The starting design was a 124-residue nanobody (VHH) for which the model found no dependable placement on its target, a ClbS/DfsB family four-helix bundle protein from Mycoplasmatota.

Target sequence: MEKPTTKQALLVLSQQGFDEFMTLIDGLTAKERVREWKTQERDKNIRDVIYHLHAWHELMLIWLSILLEGGKPALPKDGYTWDDLDELNHEFWLEAQKHPFMDALELFEKSYDICKKEVEKLSEEQIFTPFFKTMNHPIIGLLDGCMADHYLWAIAHIKSHLL

Starting nanobody: QVQLQESGGGLVQTGGSLRLSCKASGRTSSIYGMAWSRQAPGKQREFVASIIVGNDATYYSGSVKGRFTVSRDNAKETVYLQMNDLKPEDSAVYYCAAFVPVSRGDTWGLPDYWGRGTQVTVSS

Modelled complex:
Amino acid sequence: MEKPTTKQALLVLSQQGFDEFMTLIDGLTAKERVREWKTQERDKNIRDVIYHLHAWHELMLIWLSILLEGGKPALPKDGYTWDDLDELNHEFWLEAQKHPFMDALELFEKSYDICKKEVEKLSEEQIFTPFFKTMNHPIIGLLDGCMADHYLWAIAHIKSHLL
Amino acid sequence: QVQLQESGGGLVQTGGSLRLSCKASGRTSSIYGMAWSRQAPGKQREFVASIIVGNDATYYSGSVKGRFTVSRDNAKETVYLQMNDLKPEDSAVYYCAAFVPVSRGDTWGLPDYWGRGTQVTVSS
Repeated sequence: MEKPTTKQALLVLSQQGFDEFMTLIDGLTAKERVREWKTQERDKNIRDVIYHLHAWHELMLIWLSILLEGGKPALPKDGYTWDDLDELNHEFWLEAQKHPFMDALELFEKSYDICKKEVEKLSEEQIFTPFFKTMNHPIIGLLDGCMADHYLWAIAHIKSHLL
Repeated sequence: QVQLQESGGGLVQTGGSLRLSCKASGRTSSIYGMAWSRQAPGKQREFVASIIVGNDATYYSGSVKGRFTVSRDNAKETVYLQMNDLKPEDSAVYYCAAFVPVSRGDTWGLPDYWGRGTQVTVSS
């Protein structure tokens, strides 16, 4: 998959991935929506995947808020490094257990809309250069990793369990 | 893993030119973009120029726009910084960086890869 190299490409790919994910979800029967998967992996059902996507949206919004105020966000989250991803994702999974399927879906849809609007406000320079002085690299990877690229993973992940 | 080697630094007179090179080696096919930054003594590192691998789009800081040109030779896996009309304030250690997304399926990180730097000194 080619990576987005413009703001418009990021927005288009994110919307395409979001729409494909929602089409997949909307096509599920009530039984498929709640079925527990036979797996040793973290995610046990579709709600777990939906909430996982939402949790990363919320992190992205926190990062952007801090960056726009001139701060340095803790990446991926305060108290975690990129070496701690399994632990962080497990915490999101624990939080997901508090949310029924439809609640998680509503959270995901709302946070997508907010993330889309926040990306629309950013300039090309803010996304594709080390514009933010507290960062040593562009933020495009952080945005795409929480949005377009993440939705592609989620679609494939769910499909692998529907058969 | 990506390794970066800068070269081409040196001493040059005000108004002169230099061309810096940064050769990337290792897992270079995953490089998303490359950039030049610089750091003068006692100052924070600052962005100079960048190039996105997919479309060769370039970006420049305001202080170098019109004087510096970043370019890429994909066959040699090398990024260049052509620096023209050099001024004493351009004196710094110039660092090459590569931006490489790291995917873990359900998430990913973006580690920094930096060269060791090359000194540029512009005499008045």

Every structure and binding outcome here was computed, and none was checked by experiment. Residues are numbered sequentially along each chain, not by an antibody scheme. Each step mutated the baseline, meaning the best nanobody up to that point.

## Step 1: CDR1 and CDR3

Y32R+G105V+D112S was evaluated for its effect on predicted binding, and the call was unfavorable. The mutations replaced a CDR1 aromatic ring with a positive charge, and took a flexible glycine and an acid out of CDR3. Neither design had a reliable pose, so contacts could not explain the decline.

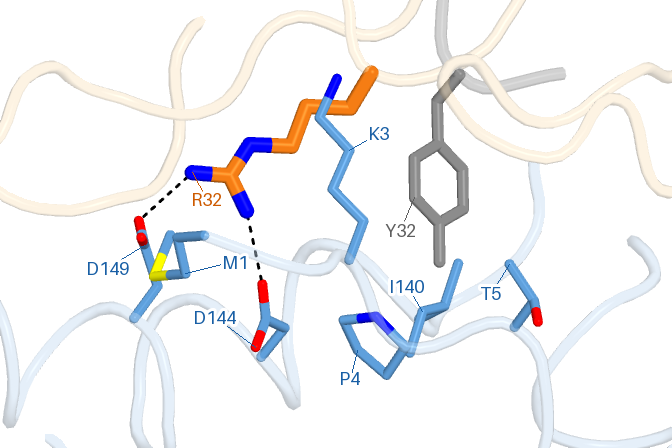
Y32R near target Lys3, Pro4, Thr5 and Ile140, with the old side chain gray, the new one orange and the target residues blue. Dashes in these pictures mark polar contacts in a single prediction; the description keeps to bonds found in a majority of the models.

## Step 2: Charge in CDR3

Per the model, binding after F99V+R104K+D106K moved downward from the baseline. CDR3 gave up a ring, exchanged one basic residue for another and had a negative charge reversed. The placement remained uncertain, leaving the cause open.

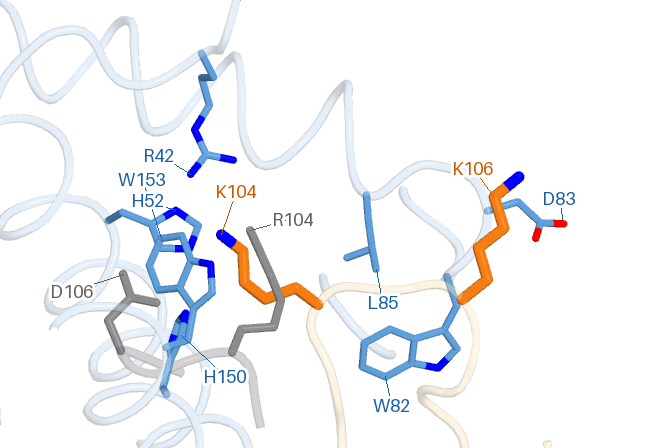
D106K and R104K near target Arg42, Trp82, Asp83 and His150, with the old binder laid onto the new pose.

## Step 3: Proline in CDR2

With S50P, the modelled association seemed to deteriorate. Proline restricts the backbone and removes its amide hydrogen, which may have disturbed the start of CDR2, but there was no trustworthy interface against which to check that idea.

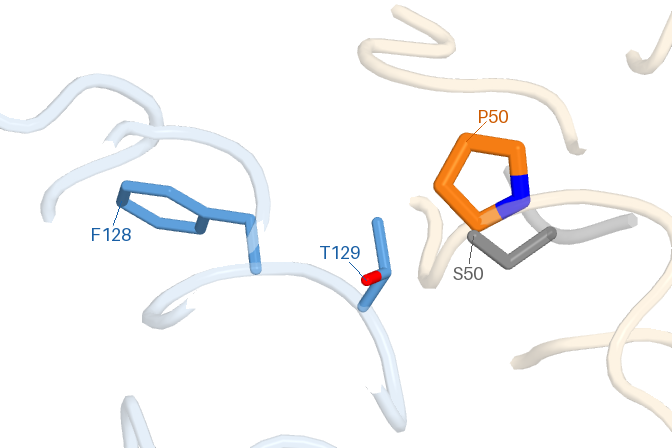
S50P beside target Phe128 and Thr129.

## Step 4: A side chain at position 109

G109I was judged favorable for predicted binding. The nanobody now took a defined pose, with Ile109 in CDR3 resting against the target's helical Leu85. Glycine had offered no side chain, so the gain plausibly came from added hydrophobic contact, a less flexible loop, or both. This variant became the baseline.

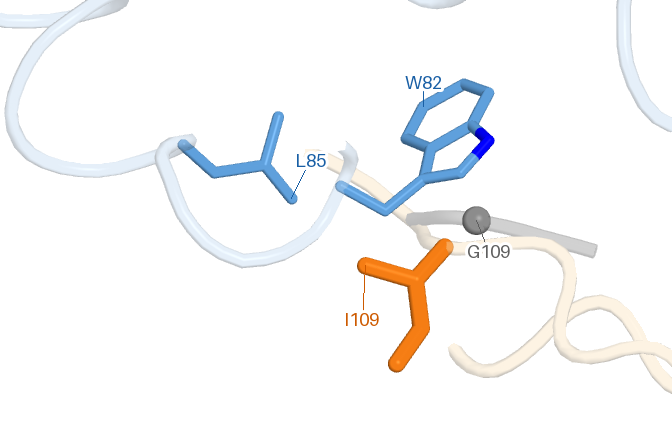
G109I beside target Trp82 and Leu85.

## Step 5: Positions 59, 109 and 112

Computed binding after Y59D+I109L+D112G moved downward. In the baseline, Tyr59 of CDR2 lay against target Phe128 and Thr129, Ile109 met target Leu85, and Asp112 hydrogen-bonded to target His137. With all of these altered, the nanobody could no longer be placed reliably. No single mutation could be blamed, and none was kept.

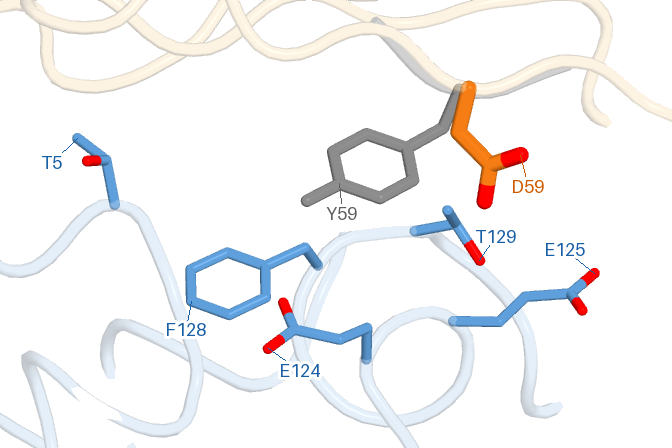
Y59D near target Glu124, Glu125, Phe128 and Thr129, with the variant laid onto the earlier design's pose.

## Step 6: Histidine at position 105

With G105H, the predicted association appeared to weaken. Gly105 in CDR3 had only grazed target Trp153, yet replacing it left the pose uncertain. So little contact hardly explained the loss, though the histidine ring may have fitted poorly in this arrangement of the loop.

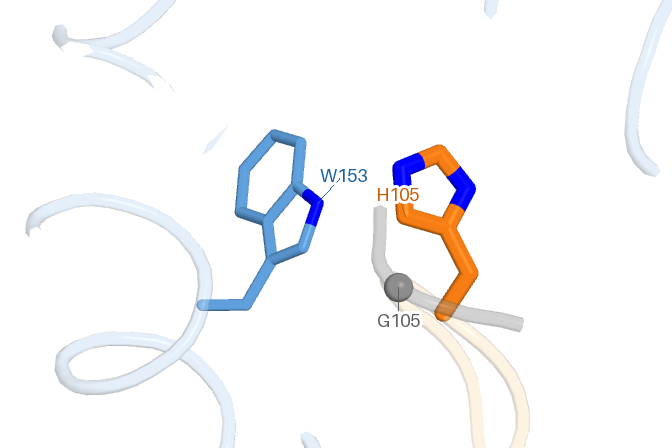
G105H beside target Trp153.

## Step 7: Positions 55, 99 and 105

N55E+F99P+G105H was evaluated, and the prediction was unfavorable. Asn55 had only skimmed target Thr5 and Thr6, whereas Phe99 had leaned on target His137 and Pro138. The variant had no settled pose. Losing that ring may have mattered, but G105H had already been enough to unsettle the complex alone.

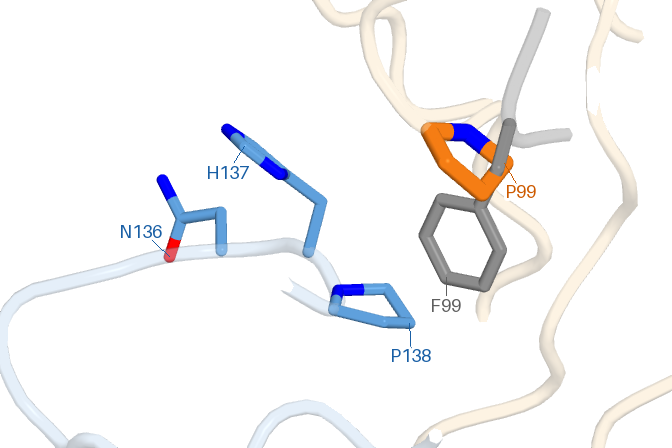
F99P near target Asn136, His137 and Pro138.

## Step 8: Aromatics in CDR3

Per the model, binding after D106Y+T107F+I109M moved upward, and the pose shifted. Asp106 had formed a salt bridge with target Arg42 and hydrogen bonds to target His52, Asn89 and His150. Tyr106 instead lay against target His150 and Trp153.

Thr107 had touched only target Trp56, while Phe107 nestled among target Trp56, Trp63, Trp82, Gly145 and Cys146. Such a tryptophan-rich pocket would be expected to suit a large nonpolar ring. Met109 exchanged the contact with target Leu85 for target Trp82 and Leu142.

Elsewhere, Tyr59 gained a hydrogen bond to target Glu124, and Arg104 lost a salt bridge to target Asp86. Hydrophobic burial probably outweighed the lost polar contacts, although the credit belonged to the mutations as a set. All three entered the baseline.

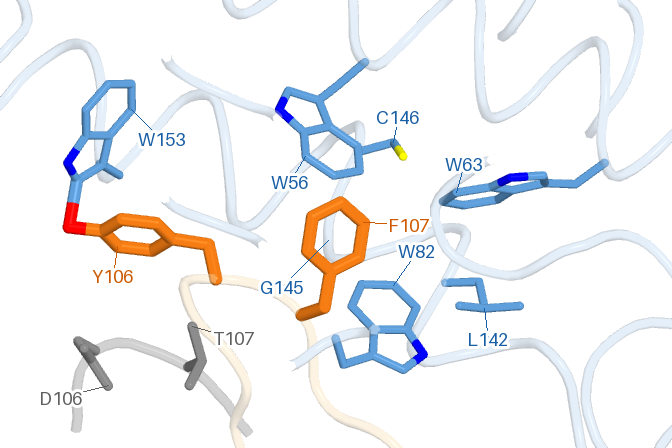
D106Y and T107F among target Trp56, Trp63, Trp82 and Trp153, with the old binder laid onto the new pose.

## Step 9: Phenylalanine at position 110

With L110F, the modelled association seemed to improve. Leu110 in CDR3 had rested on the target's loop residues His137 and Pro138. Phe110 kept both, reached target Ile140 and added a backbone hydrogen bond to His137, to which the binder's Asp112 now also bonded. The broader ring apparently seated this stretch better, despite a lost contact between framework Phe47 and target Glu125. L110F was carried forward.

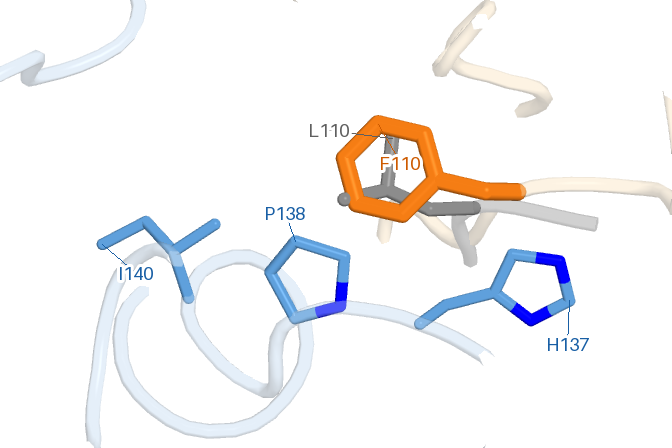
L110F beside target His137, Pro138 and Ile140.

## Step 10: Aspartate at position 105

G105D was assessed for predicted binding, and the call was neutral. Aspartate, like glycine, merely brushed target Leu85. Neighboring Tyr106 gained contact with target Asp149 and a hydrogen bond to target His150, to no net benefit. Glycine thus seemed dispensable in this pose, but the baseline retained it.

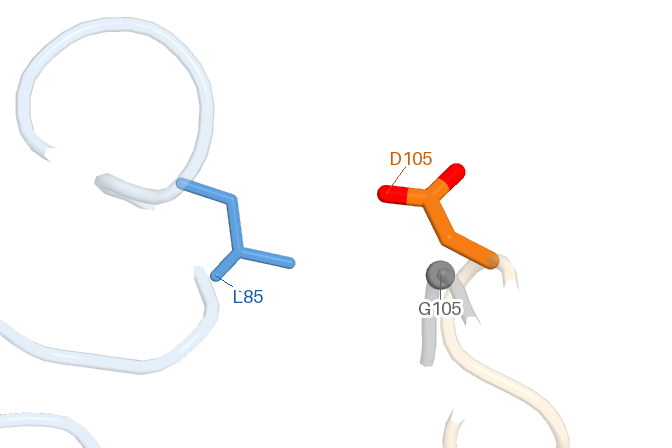
G105D beside target Leu85.

## Step 11: Rings in CDR2

Computed binding after S50Y+Y59H fell below the baseline. Ser50 had scarcely reached target Phe128 and Thr129, whereas Tyr50 pressed against both and hydrogen-bonded to the Phe128 backbone. His59, however, lost the tyrosine's hydrogen bond to target Glu124 and its contacts with target Glu125 and Phe128. The bonds from Phe110 and Asp112 to target His137 also disappeared. These losses may have outweighed the gains, and the pair was dropped.

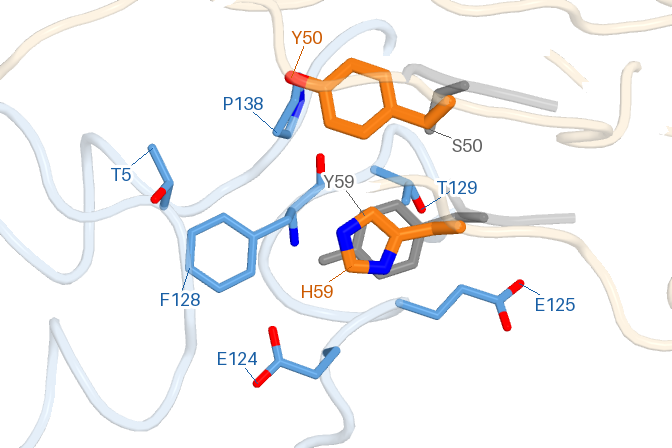
Y59H and S50Y near target Glu124, Glu125, Phe128 and Thr129.

## Step 12: Positions 52 and 110

With I52Y+F110L, the predicted association seemed to deteriorate sharply. Tyr52 kept the isoleucine's contact with target Thr5, reached target Phe128 and bonded to its backbone. Leu110, though, only grazed target His137 and Ile140, and Phe107 lost touch with target Trp63 and Leu142. Undoing step 9 was a likely cause, but this pair alone could not establish it.

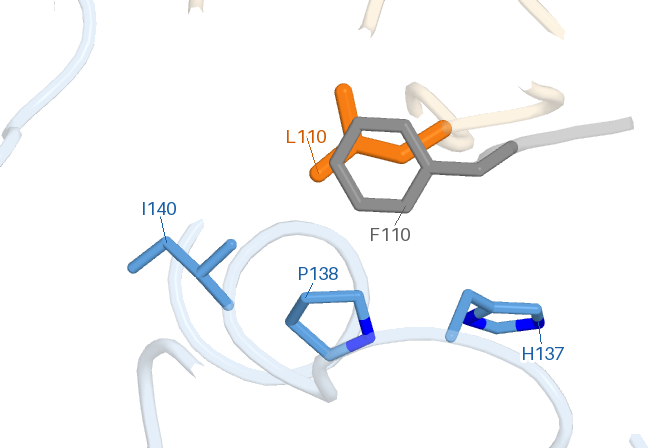
F110L near target His137, Pro138 and Ile140.

## Step 13: Positions 52 and 106

I52L+Y106P was evaluated for its effect on modelled binding, and the call was favorable. Leu52 in CDR2 retained target Thr5 and added target Phe128. Pro106 gave up the tyrosine's contact with target Trp153 and sat against target Gly145, Asp149 and His150. Its compact ring may have fitted this helical surface while steadying CDR3, or leucine's extra nonpolar contact may have helped. Their effects were not separated, and both joined the baseline.

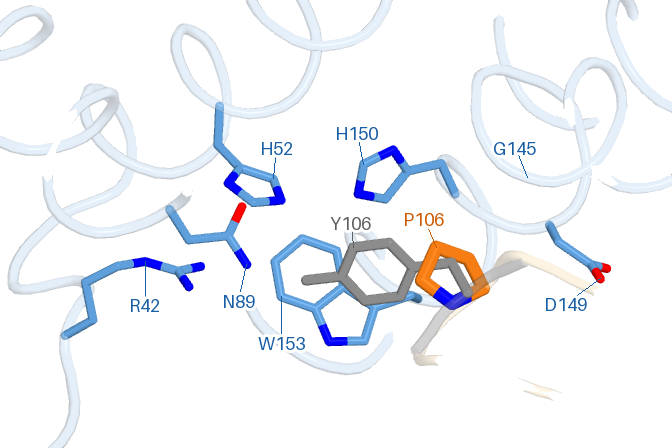
Y106P near target Gly145, Asp149, His150 and Trp153.

## Step 14: Isoleucine at position 101

Per the model, binding after P101I moved neither up nor down. Either residue at this CDR3 position touched target Lys3. Trp108 gained a hydrogen bond to target Asp149, but Phe107 lost target Trp63, and both Phe107 and Met109 lost target Leu142. The changes may have cancelled out, and Pro101 stayed.

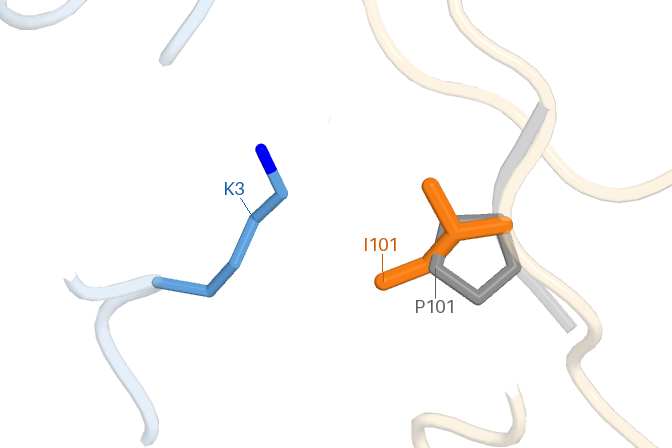
P101I beside target Lys3.

## Step 15: Leucine at position 110

With F110L alone, the computed association appeared to weaken greatly. Leucine still met target His137 and Pro138, but lost target Ile140 and the backbone hydrogen bond to His137. The effect spread: Asp112 lost its bond to target His137, Pro106 left target Gly145, and Phe107 left target Leu142. This suggested that Phe110, which was retained, helped position much of CDR3, and it offered a plausible explanation for step 12.

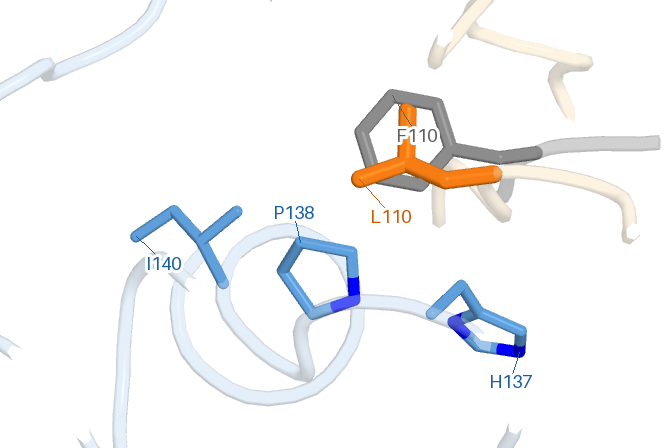
F110L beside target His137, Pro138 and Ile140.

## Step 16: A hydroxyl at position 107

F107Y was judged neutral for predicted binding. Tyrosine hydrogen-bonded to target Trp56 and His150 and reached target Leu85, while giving up the phenylalanine's contacts with target Trp63, Leu142 and Cys146. The pocket seemed to accept either ring, with polar contacts making up for nonpolar ones. The baseline kept Phe107.

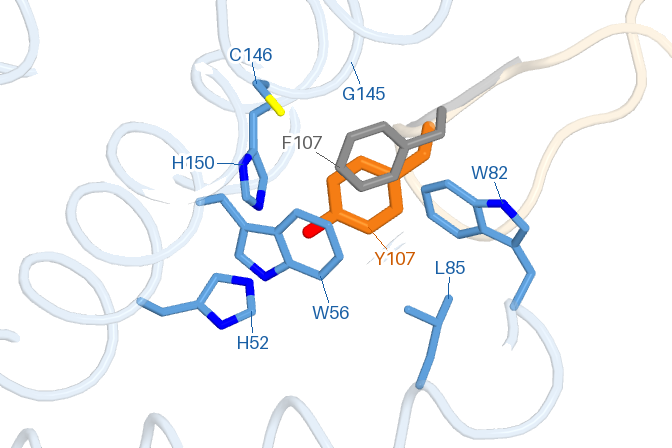
F107Y among target Trp56, Trp82, Leu85 and His150.

## Step 17: Positions 59, 104 and 107

Predicted binding after Y59R+R104Y+F107T moved steeply downward, and no credible pose remained. Tyr59 had covered the target patch around Glu124 and Phe128. Arg104 had formed a salt bridge with target Asp83 and bonded to the backbone of target Trp82, while Phe107 had filled the tryptophan pocket. Replacing them together probably removed too much support, though the share of each was unknown.

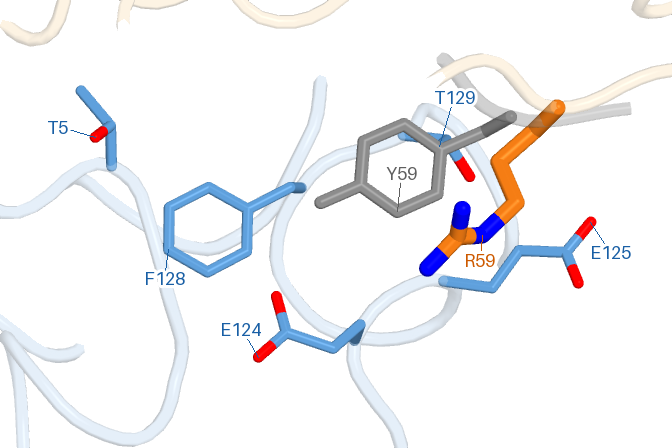
Y59R near target Glu124, Glu125, Phe128 and Thr129.

## What the predictions favored

The best design was the baseline from step 13, carrying I52L+D106P+T107F+G109M+L110F relative to the start. It had a confidently modelled interface and was predicted to bind far better than the starting nanobody.

Final nanobody: QVQLQESGGGLVQTGGSLRLSCKASGRTSSIYGMAWSRQAPGKQREFVASILVGNDATYYSGSVKGRFTVSRDNAKETVYLQMNDLKPEDSAVYYCAAFVPVSRGPFWMFPDYWGRGTQVTVSS

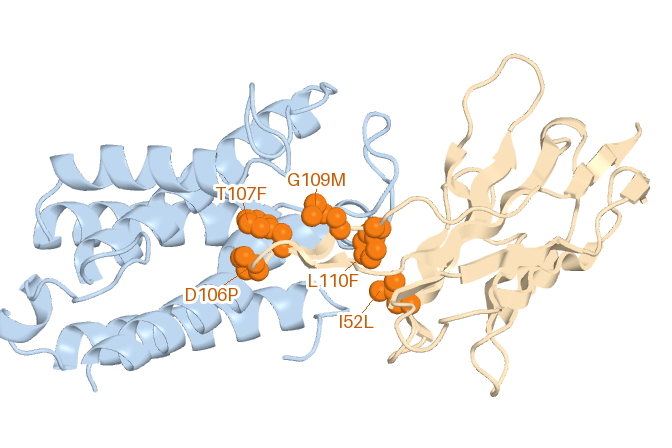
The whole final complex, with the target pale blue, the binder pale orange and the side chains that differ from the start as orange spheres.

The predictions favored a hydrophobic, aromatic CDR3. The clearest case was phenylalanine at binder position 110, against target His137, Pro138 and Ile140. Position 107 suited phenylalanine or tyrosine in the target's tryptophan pocket, and position 109 suited a nonpolar side chain, first isoleucine and later methionine. Between them, Trp108 lay against target Lys3, Ile140 and Gly141 and bonded to target Asp144, though it was never varied. Pro106 and Leu52 were favored as a pair.

Around this core, the best design kept aromatic residues at Tyr32, Phe47, Tyr59 and Phe99, which covered the target's N-terminal segment and the surface from Glu124 to Ile140. It also kept Arg104 opposite target Asp83 and Asp112 opposite target His137. Evidence for these was weaker, since they were changed only in combinations or, for Phe47, not at all.

The predictions argued most directly against leucine at 110 and, on the early baselines, against proline at 50 and histidine at 105. Every combination that replaced Tyr59 or Phe99 also fared worse. New hydrogen bonds brought no predicted gain when they came at the cost of the binder's packing against target Trp63 and Leu142.